# A minibinder on the helical face of a DUF1476 protein

## The covered surface

The surface we are looking at is mostly helical, with exposed phenylalanines, isoleucines and methionine set among charged side chains. It belongs to a DUF1476 domain-containing protein from Roseobacteraceae, and an 80-residue minibinder lies across it. All the structures and binding effects we will discuss are computed predictions, and none is a measurement.

Here is the target: MSVLKQRKQSMETKFARDGELEFHARIRAFRSLAAWARSENGGTSADEEAFVKALIREDMRQPGDEAALAVARDHLGGLVEDARLRAKLEEFTRDARSAAMLAKAS

And here is the starting binder: SKLDKLRRRAFINFANIPSAAIFLGLTKSTAESLIVSAINEMFEKVRSLDEPLTEEIVEKILSTVLKNLRKSVLEALAAQ

Backbone model:
């Protein structure tokens, strides 16, 4: 196997791993958001897991933060202002990406 | 280069989307079949072009294929 073929395959493997890490970071952010939302609305752990799946399903349908925020807003029934909800999603996304970068470095 | 960025986007999404699909309850076999179908769709769109292949056209084809793949995943989940 040539060095050039090995380097091309290594780059493609890196991109695939990056995609898997991005998804895991997205789940981690959504789980953090769901745990926080449970502290706000008093829901159960079953409600929390269903909410995480709804977030991921909506992210599949329409990627990006606006679709996720709409699902979260509906889940919370208006208990939390949109600005605070957005700030929490951004905070948890940053934390999850930091954790993913640490894992990638190993 | 723009072509390198498009290649990166393709590989990232072709890993990310099946990971999300499996999390949502698709079998690995079904998720892999949908990925193969998406790759074949991309090759068919390129092969059937009536005009020169440009980076703008490649980007449009990739965006369409990824949108169709996401839709197929959701349809497969609903069918379970």
């Amino acid at each position: 196997m040539s060095v050039l073929k090995q380097r091309k395959q290594s780059m493609e493997t890196k991109f695939a791993r990056d995609g898997e890490l991005e998804f895991h970071a997205r789940i981690r952010a959504f789980r953090s958001l769901a745990a926080w939302a449970r502290s706000e609305n008093g829901g159960t752990s079953a409600d929390e897991e269903a909410f995480v799946k709804a977030l991921i399903r909506e992210d599949m349908r329409q990627p990006g933060d606006e679709a996720a925020l709409a699902v979260a807003r509906d889940h919370l029934g208006g208990l939390v202002e949109d600005a605070r909800l957005r700030a929490k999603l951004e905070e948890f996304t940053r934390d999850a990406r930091s954790a993913a970068m640490l894992a990638k470095a190993s | 280069s723009k072509l390198d960025k498009l290649r990166r986007r393709a590989f990232i999404n072709f890993a990310n989307i099946p990971s999300a699909a499996i999390f949502l309850g698709l079998t690995k076999s079904t998720a892999e079949s949908l990925i193969v179908s998406a790759i074949n769709e991309m090759f068919e769109k390129v092969r059937s072009l009536d005009e020169p292949l440009t980076e703008e056209i490649v980007e449009k084809i990739l965006s369409t294929v990824l949108k169709n793949l996401r839709k197929s995943v959701l349809e497969a989940l609903a069918a379970q």

The binder's helix 1 runs past target Phe15 and Gly19, then on to target Phe23 and Ile56. Its helix 3 covers target Met60. We compare each variant with the baseline, meaning the best design so far.

## Helix 1 and the Met60 patch

We begin with Phe11Met, Ile12Arg and Ala15Leu, and the predicted result is a large loss of binding relative to the baseline. Binder Phe11 lay against target Glu12 and Phe15, whereas methionine meets Asp18. Binder position 12 moves from target Asp18 and Gly19 to Glu22, and the leucine touches target Phe15 while losing Ala16. That suggests the helix has slid, perhaps because leucine needs more room than alanine.

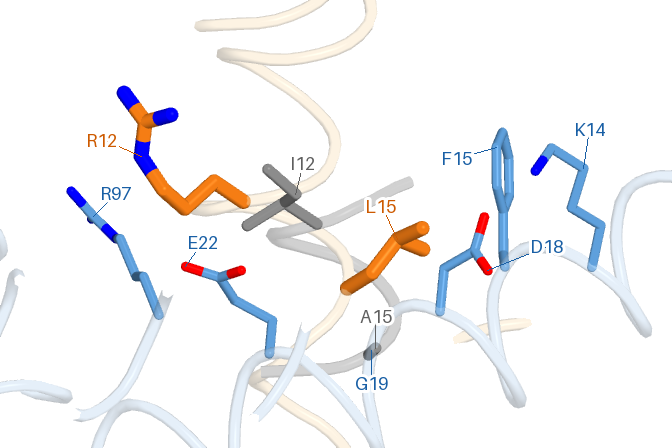
Ala15Leu and Ile12Arg near target Phe15, Asp18, Gly19 and Glu22, with the old binder laid onto the new pose; old side chains are gray, new ones orange and target residues blue. Dashes in these pictures mark polar contacts in a single prediction; some don't hold up in repeat predictions, and the text doesn't count them.

When Ala21Val, Phe23Arg and Leu74Glu are introduced, predicted binding declines sharply. The binder can no longer be placed reliably, so we have only the old contacts to reason from. Binder Phe23 sat against the target's own Phe23, Ile27 and Ile56, binder Leu74 against target Met60 and Arg61, and binder Ala21 just grazed Met60. Putting charges on these largely greasy patches is a plausible cause.

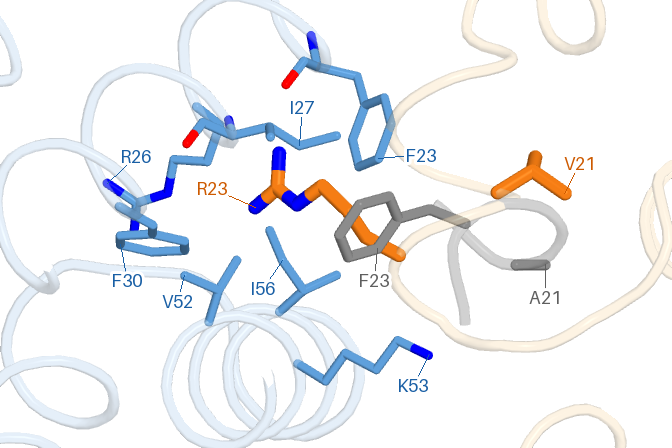
Phe23Arg and Ala21Val near target Phe23, Ile27 and Ile56, with the variant laid onto the earlier pose.

With Leu3Glu, Arg7Leu and Glu75Lys, we get a binder predicted to be tighter than the baseline, and we carry all three forward. None of the old residues held a steady target contact. Now binder Leu7 brushes target Phe15, and binder Leu24 adds target Met60. Removing a positive charge near the target's lysine- and arginine-rich first helix may help, but these modest contacts do not fully explain the gain.

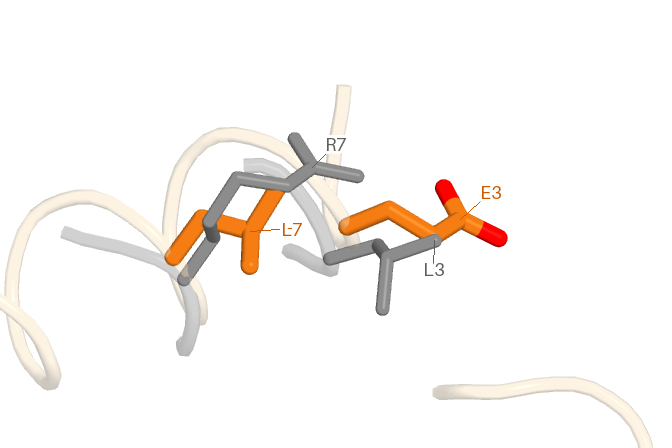
Arg7Leu and Leu3Glu, with no target residue close enough to be drawn.

For Ile17Tyr, Arg70Met and Leu74Phe, the prediction is a large loss against the new baseline. All three original residues touched target Met60, with binder Arg70 also reaching Pro63 and Leu74 reaching Arg61. The variant has no dependable placement. Two added rings may crowd the methionine, so hydrophobic character alone seems insufficient here.

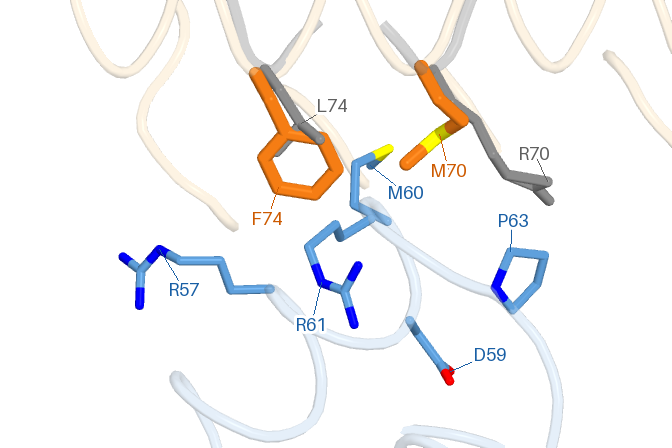
Arg70Met and Leu74Phe near target Met60, Arg61 and Pro63, with the variant laid onto the earlier pose.

Introduce Arg8His, Asn16Met and Leu24Tyr, and modelled binding falls steeply. Binder Arg8 rested on target Phe15, Asn16 hydrogen-bonded to target Glu22, and Leu24 lay against target Ile56, Arg57 and Met60. The new pose is uncertain, and with widely separated sites changed together, we cannot say which matters most.

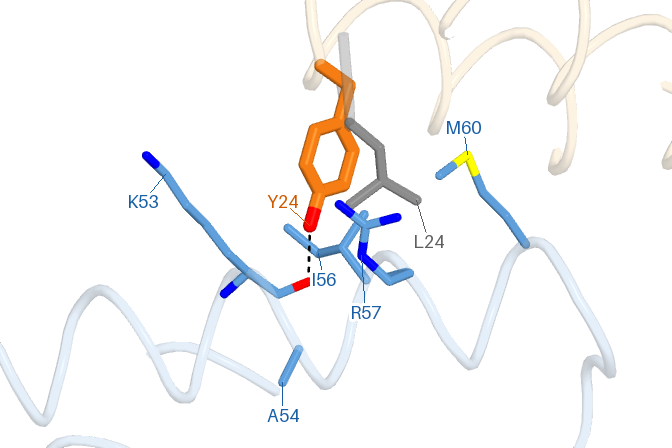
Leu24Tyr near target Ile56, Arg57 and Met60.

Next come Phe11Asp, Ile12His and Ala15Met, giving a far looser binder in the prediction. Binder Asp11 forms a salt bridge with target Lys14, but gives up the ring's contacts with Glu12 and Phe15. Binder His12 finds no steady partner, and position 15 shifts from target Ala16 and Gly19 to Glu22. An exposed salt bridge seems poor compensation for that lost packing.

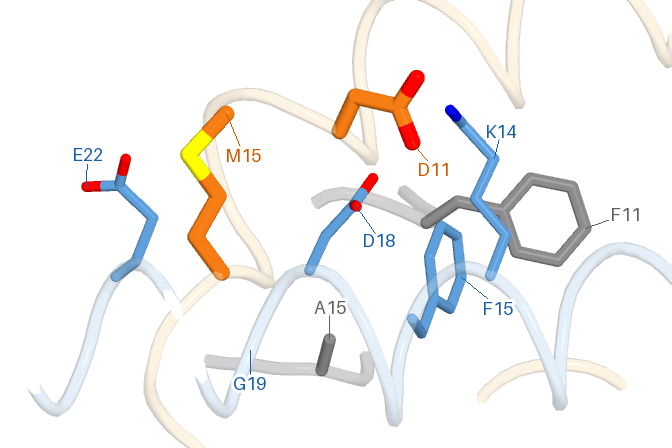
Ala15Met and Phe11Asp near target Lys14, Phe15 and Glu22, with the old binder laid onto the new pose.

## The middle of the interface, around target Phe23

For Arg8Met, Asn16Gln and Ala20Ser, the computed result is a loss relative to the baseline. Binder Gln16 reaches target Arg26 and hydrogen-bonds to Asp59 in place of Glu22, while binder Ser20 keeps the contact with target Phe23. However, binder positions 8 and 12 both let go of target Phe15. The new polar contacts may not make up for loosening that end.

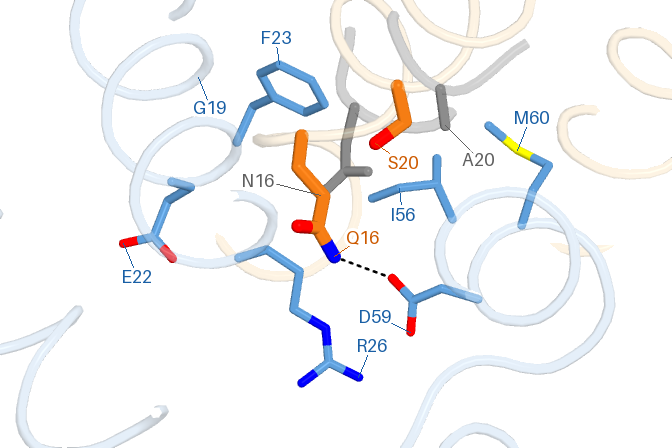
Asn16Gln and Ala20Ser near target Glu22, Phe23, Arg26 and Asp59.

When Asn16His and Ile17Tyr go in, predicted binding drops a long way. Binder His16 keeps target Phe23 but loses Gly19 and the hydrogen bond to Glu22. Binder Tyr17 still touches target Met60, as isoleucine did. Further along, binder Arg8 leaves target Phe15 and Phe11 leaves Glu12, suggesting that a change in the middle can unseat the end of the helix.

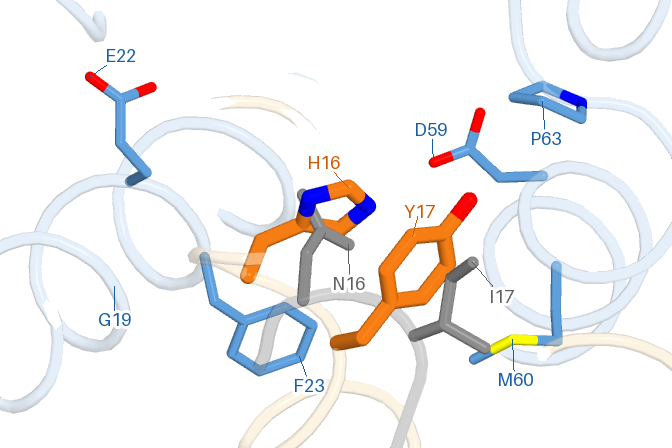
Asn16His and Ile17Tyr near target Glu22, Phe23 and Met60.

Now we evaluate Asn16Phe with Arg47Glu, and the binder is predicted to be tighter, so it becomes the baseline. Binder Phe16 trades the hydrogen bond for packing against target Glu22, Phe23 and Arg26. A ring can cover both an aromatic neighbour and the hydrocarbon stems of charged side chains. Binder position 47 makes no steady contact before or after, so the ring is the likelier explanation, though a charge effect remains possible.

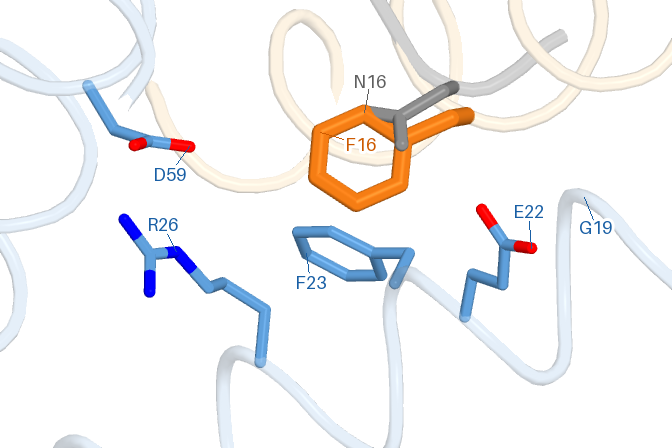
Asn16Phe near target Glu22, Phe23 and Arg26.

The variant with Arg8Asn, Ala20Trp and Leu77Trp shows a large predicted loss. Binder Arg8 touched target Phe15, Ala20 sat against target Phe23, and Leu77 grazed target Arg57. No convincing pose remains. Where alanine already reaches the target, tryptophan probably has too little room.

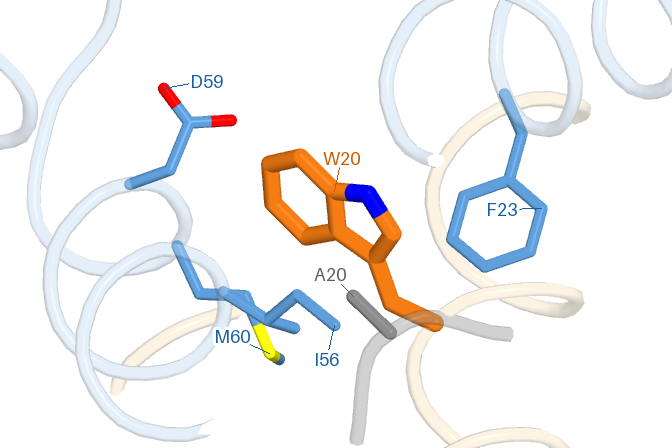
Ala20Trp near target Phe23, Ile56 and Met60.

With Phe16Arg, Ala20Ile and Leu77Tyr introduced, expected binding declines heavily. Again the placement is unreliable. Arginine removes the binder's ring and could bring a positive charge beside target Arg26, while isoleucine adds bulk against target Phe23. Either might be costly, and we cannot exclude the tyrosine near target Arg57.

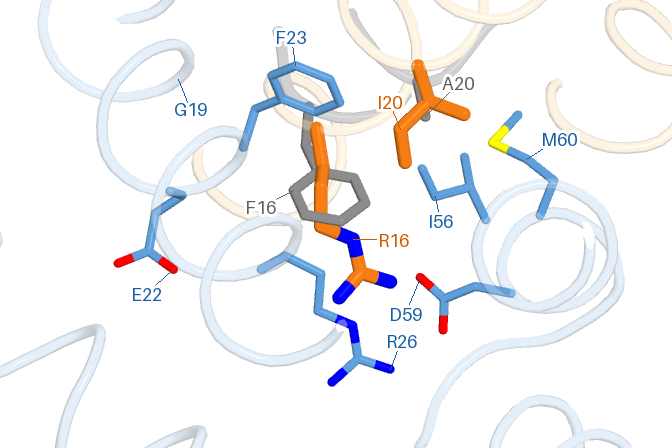
Phe16Arg and Ala20Ile near target Glu22, Phe23 and Arg26.

## The target's first helix and the flanking patches

Phe11Lys and Leu77Ile give a binder predicted to be much looser than the baseline. Binder Phe11 lay on target Met11 and Glu12, whereas lysine meets Ala16. Binder Arg8 and Ile12 lose target Phe15, which now touches residues further along the binder's helix. Binder position 77 loses only a faint contact with target Arg57, so the missing ring is the more natural suspect.

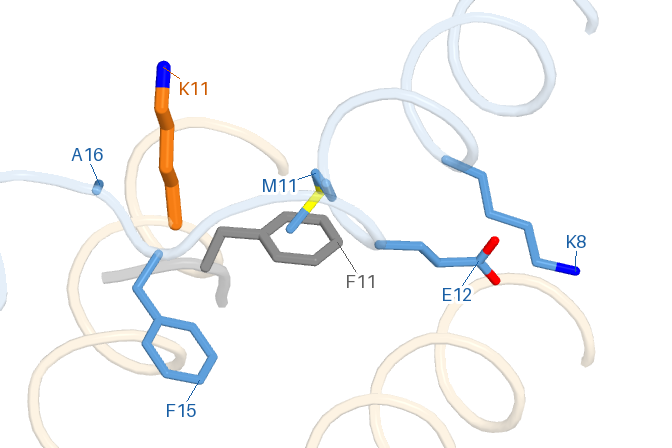
Phe11Lys near target Met11, Glu12, Phe15 and Ala16.

For Ile12His, Phe16Tyr and Leu24Ser, we find a large loss in modelled binding. The pose becomes doubtful. Binder Ile12 covered target Phe15, Asp18 and Gly19, Phe16 met target Phe23, and Leu24 covered target Ile56 and Arg57. Every replacement is more polar, which may weaken the whole hydrophobic stripe, so this tells us little about tyrosine alone.

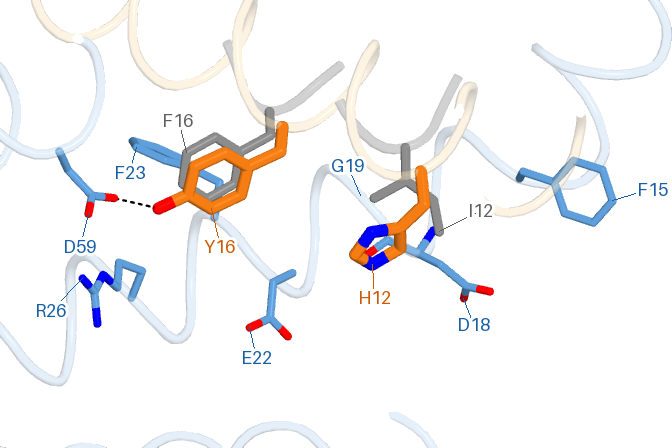
Phe16Tyr and Ile12His near target Phe15, Gly19, Glu22 and Phe23.

When Ala15Gly, Ser37Gly and Ile39Lys are introduced, predicted binding improves, and all three join the baseline. Binder Gly15 only skims target Ala16 and Gly19, where alanine rested, while binder Phe11 gains target Phe15 and Phe16 gains target Gly19. Losing the methyl group may let the helices settle closer. On binder helix 2, position 39 exchanges contact with target Lys8 for a salt bridge to Glu12, and position 37 still has no steady partner. We cannot divide the credit among them.

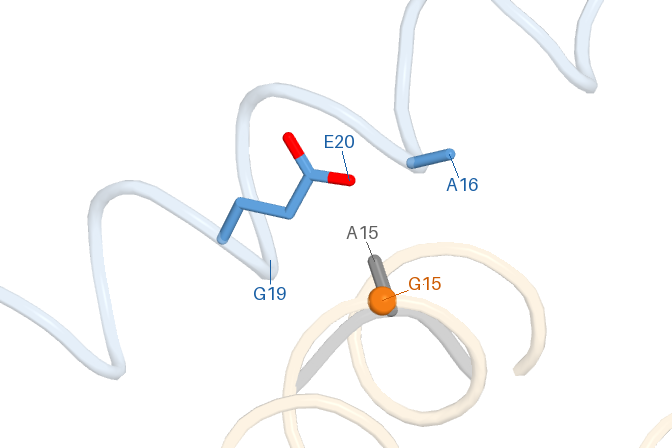
Ala15Gly near target Ala16, Gly19 and Glu20.

We turn to Phe11Leu with Leu24Tyr, and the result is a far looser predicted binder. Binder Phe11 spanned target Lys8, Met11, Glu12 and Phe15, while Leu24 fitted against target Ile56 and Arg57. With no trustworthy pose, we can only infer that leucine covers too little at the first site, or that tyrosine is too bulky at the second.

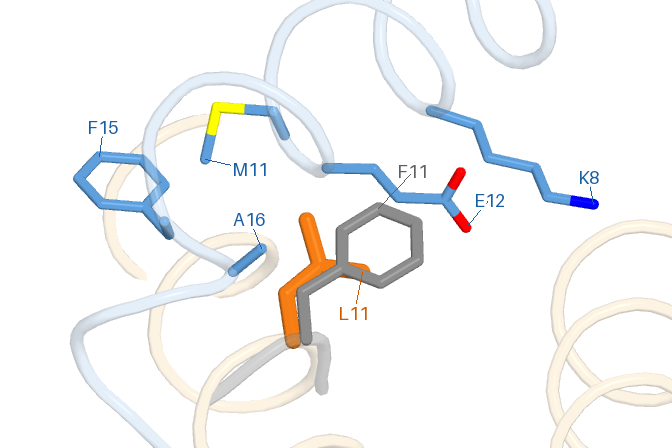
Phe11Leu near target Lys8, Met11, Glu12 and Phe15.

For Leu24Glu, Arg70Val and Leu74Ser, the computed outcome is a large loss. The binder's position is again unresolved. Glutamate replaces a leucine beside target Ile56, and shorter side chains replace the arginine and leucine over target Met60. This probably strips hydrophobic cover from both, whatever attraction the glutamate might have for target Arg57.

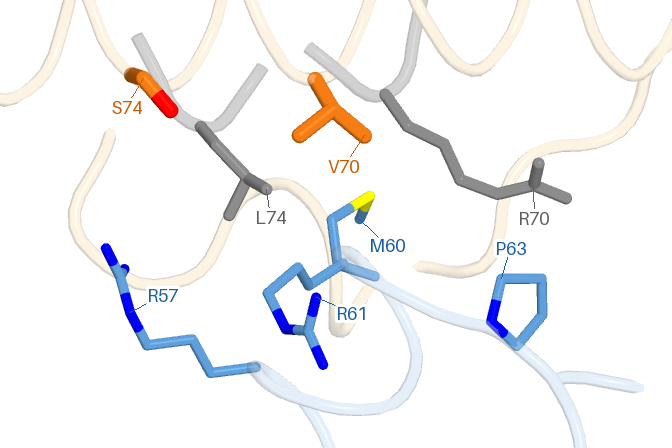
Arg70Val and Leu74Ser near target Met60, Arg61 and Pro63, with the variant laid onto the earlier pose.

Introduce Glu3Asp, Phe16His and Ala21Val, and predicted binding declines sharply. No reliable pose emerges. Binder Glu3 and Ala21 only grazed target Leu4 and Met60 respectively, whereas binder Phe16 lay against target Gly19, Glu22, Phe23 and Arg26. The smaller, more polar histidine may fill that site poorly, although crowding by valine is also possible.

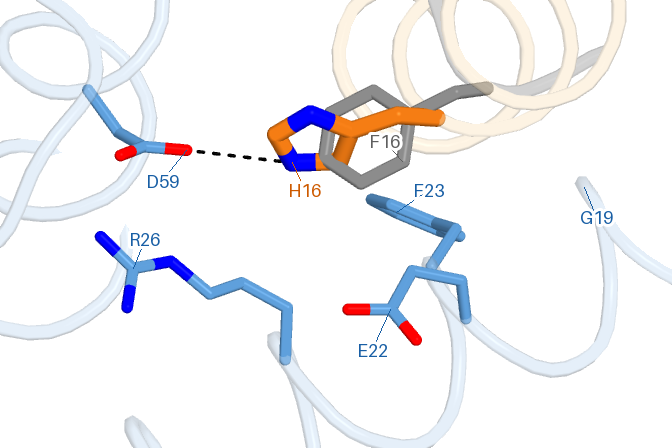
Phe16His near target Gly19, Glu22, Phe23 and Arg26.

## What this target wants

The best design carries Leu3Glu, Arg7Leu, Ala15Gly, Asn16Phe, Ser37Gly, Ile39Lys, Arg47Glu and Glu75Lys. It is predicted to bind far better than the start, with a confidently modelled interface.

Here is its sequence: SKEDKLLRRAFINFGFIPSAAIFLGLTKSTAESLIVGAKNEMFEKVESLDEPLTEEIVEKILSTVLKNLRKSVLKALAAQ

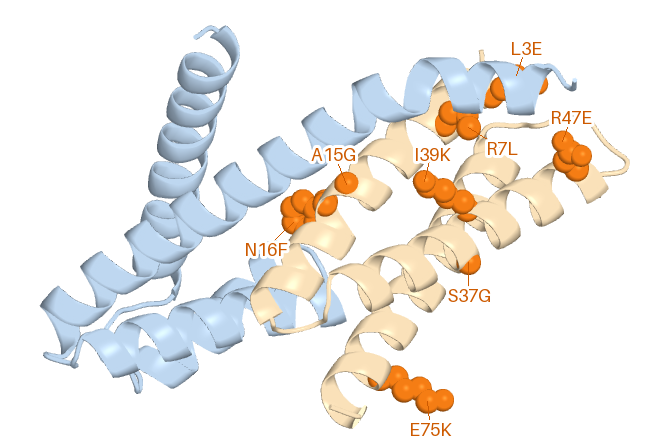
The whole final complex, with the target pale blue, the binder pale orange and side chains that differ from the start as orange spheres.

Because mutations always came in groups, our preferences for single positions are inferences. The predictions favor a stripe of phenylalanines on the binder's helix 1: Phe11 across target Met11 and Phe15, Phe16 beside target Phe23 and Arg26, and Phe23 against target Phe23, Ile27 and Ile56. Between them they favor small residues, glycine at binder position 15 and alanine at 20, where the target comes close.

Around the rings, they favor keeping aliphatic side chains: binder Leu7 by target Met11, Ile12 on target Phe15, Leu24 on target Ile56, and Ile17, Val73 and Leu74 on target Met60. Binder Arg8 and Arg70 add long side chains over target Phe15 and Met60. Complementary charges sit at the rim, with binder Lys39 paired to target Glu12 and binder Asp4 to target Arg7.

What the predictions disfavor is bulk at binder positions 15 and 20, extra rings around target Met60, and trading the hydrophobic stripe for polar or charged side chains, even when that offers a new salt bridge.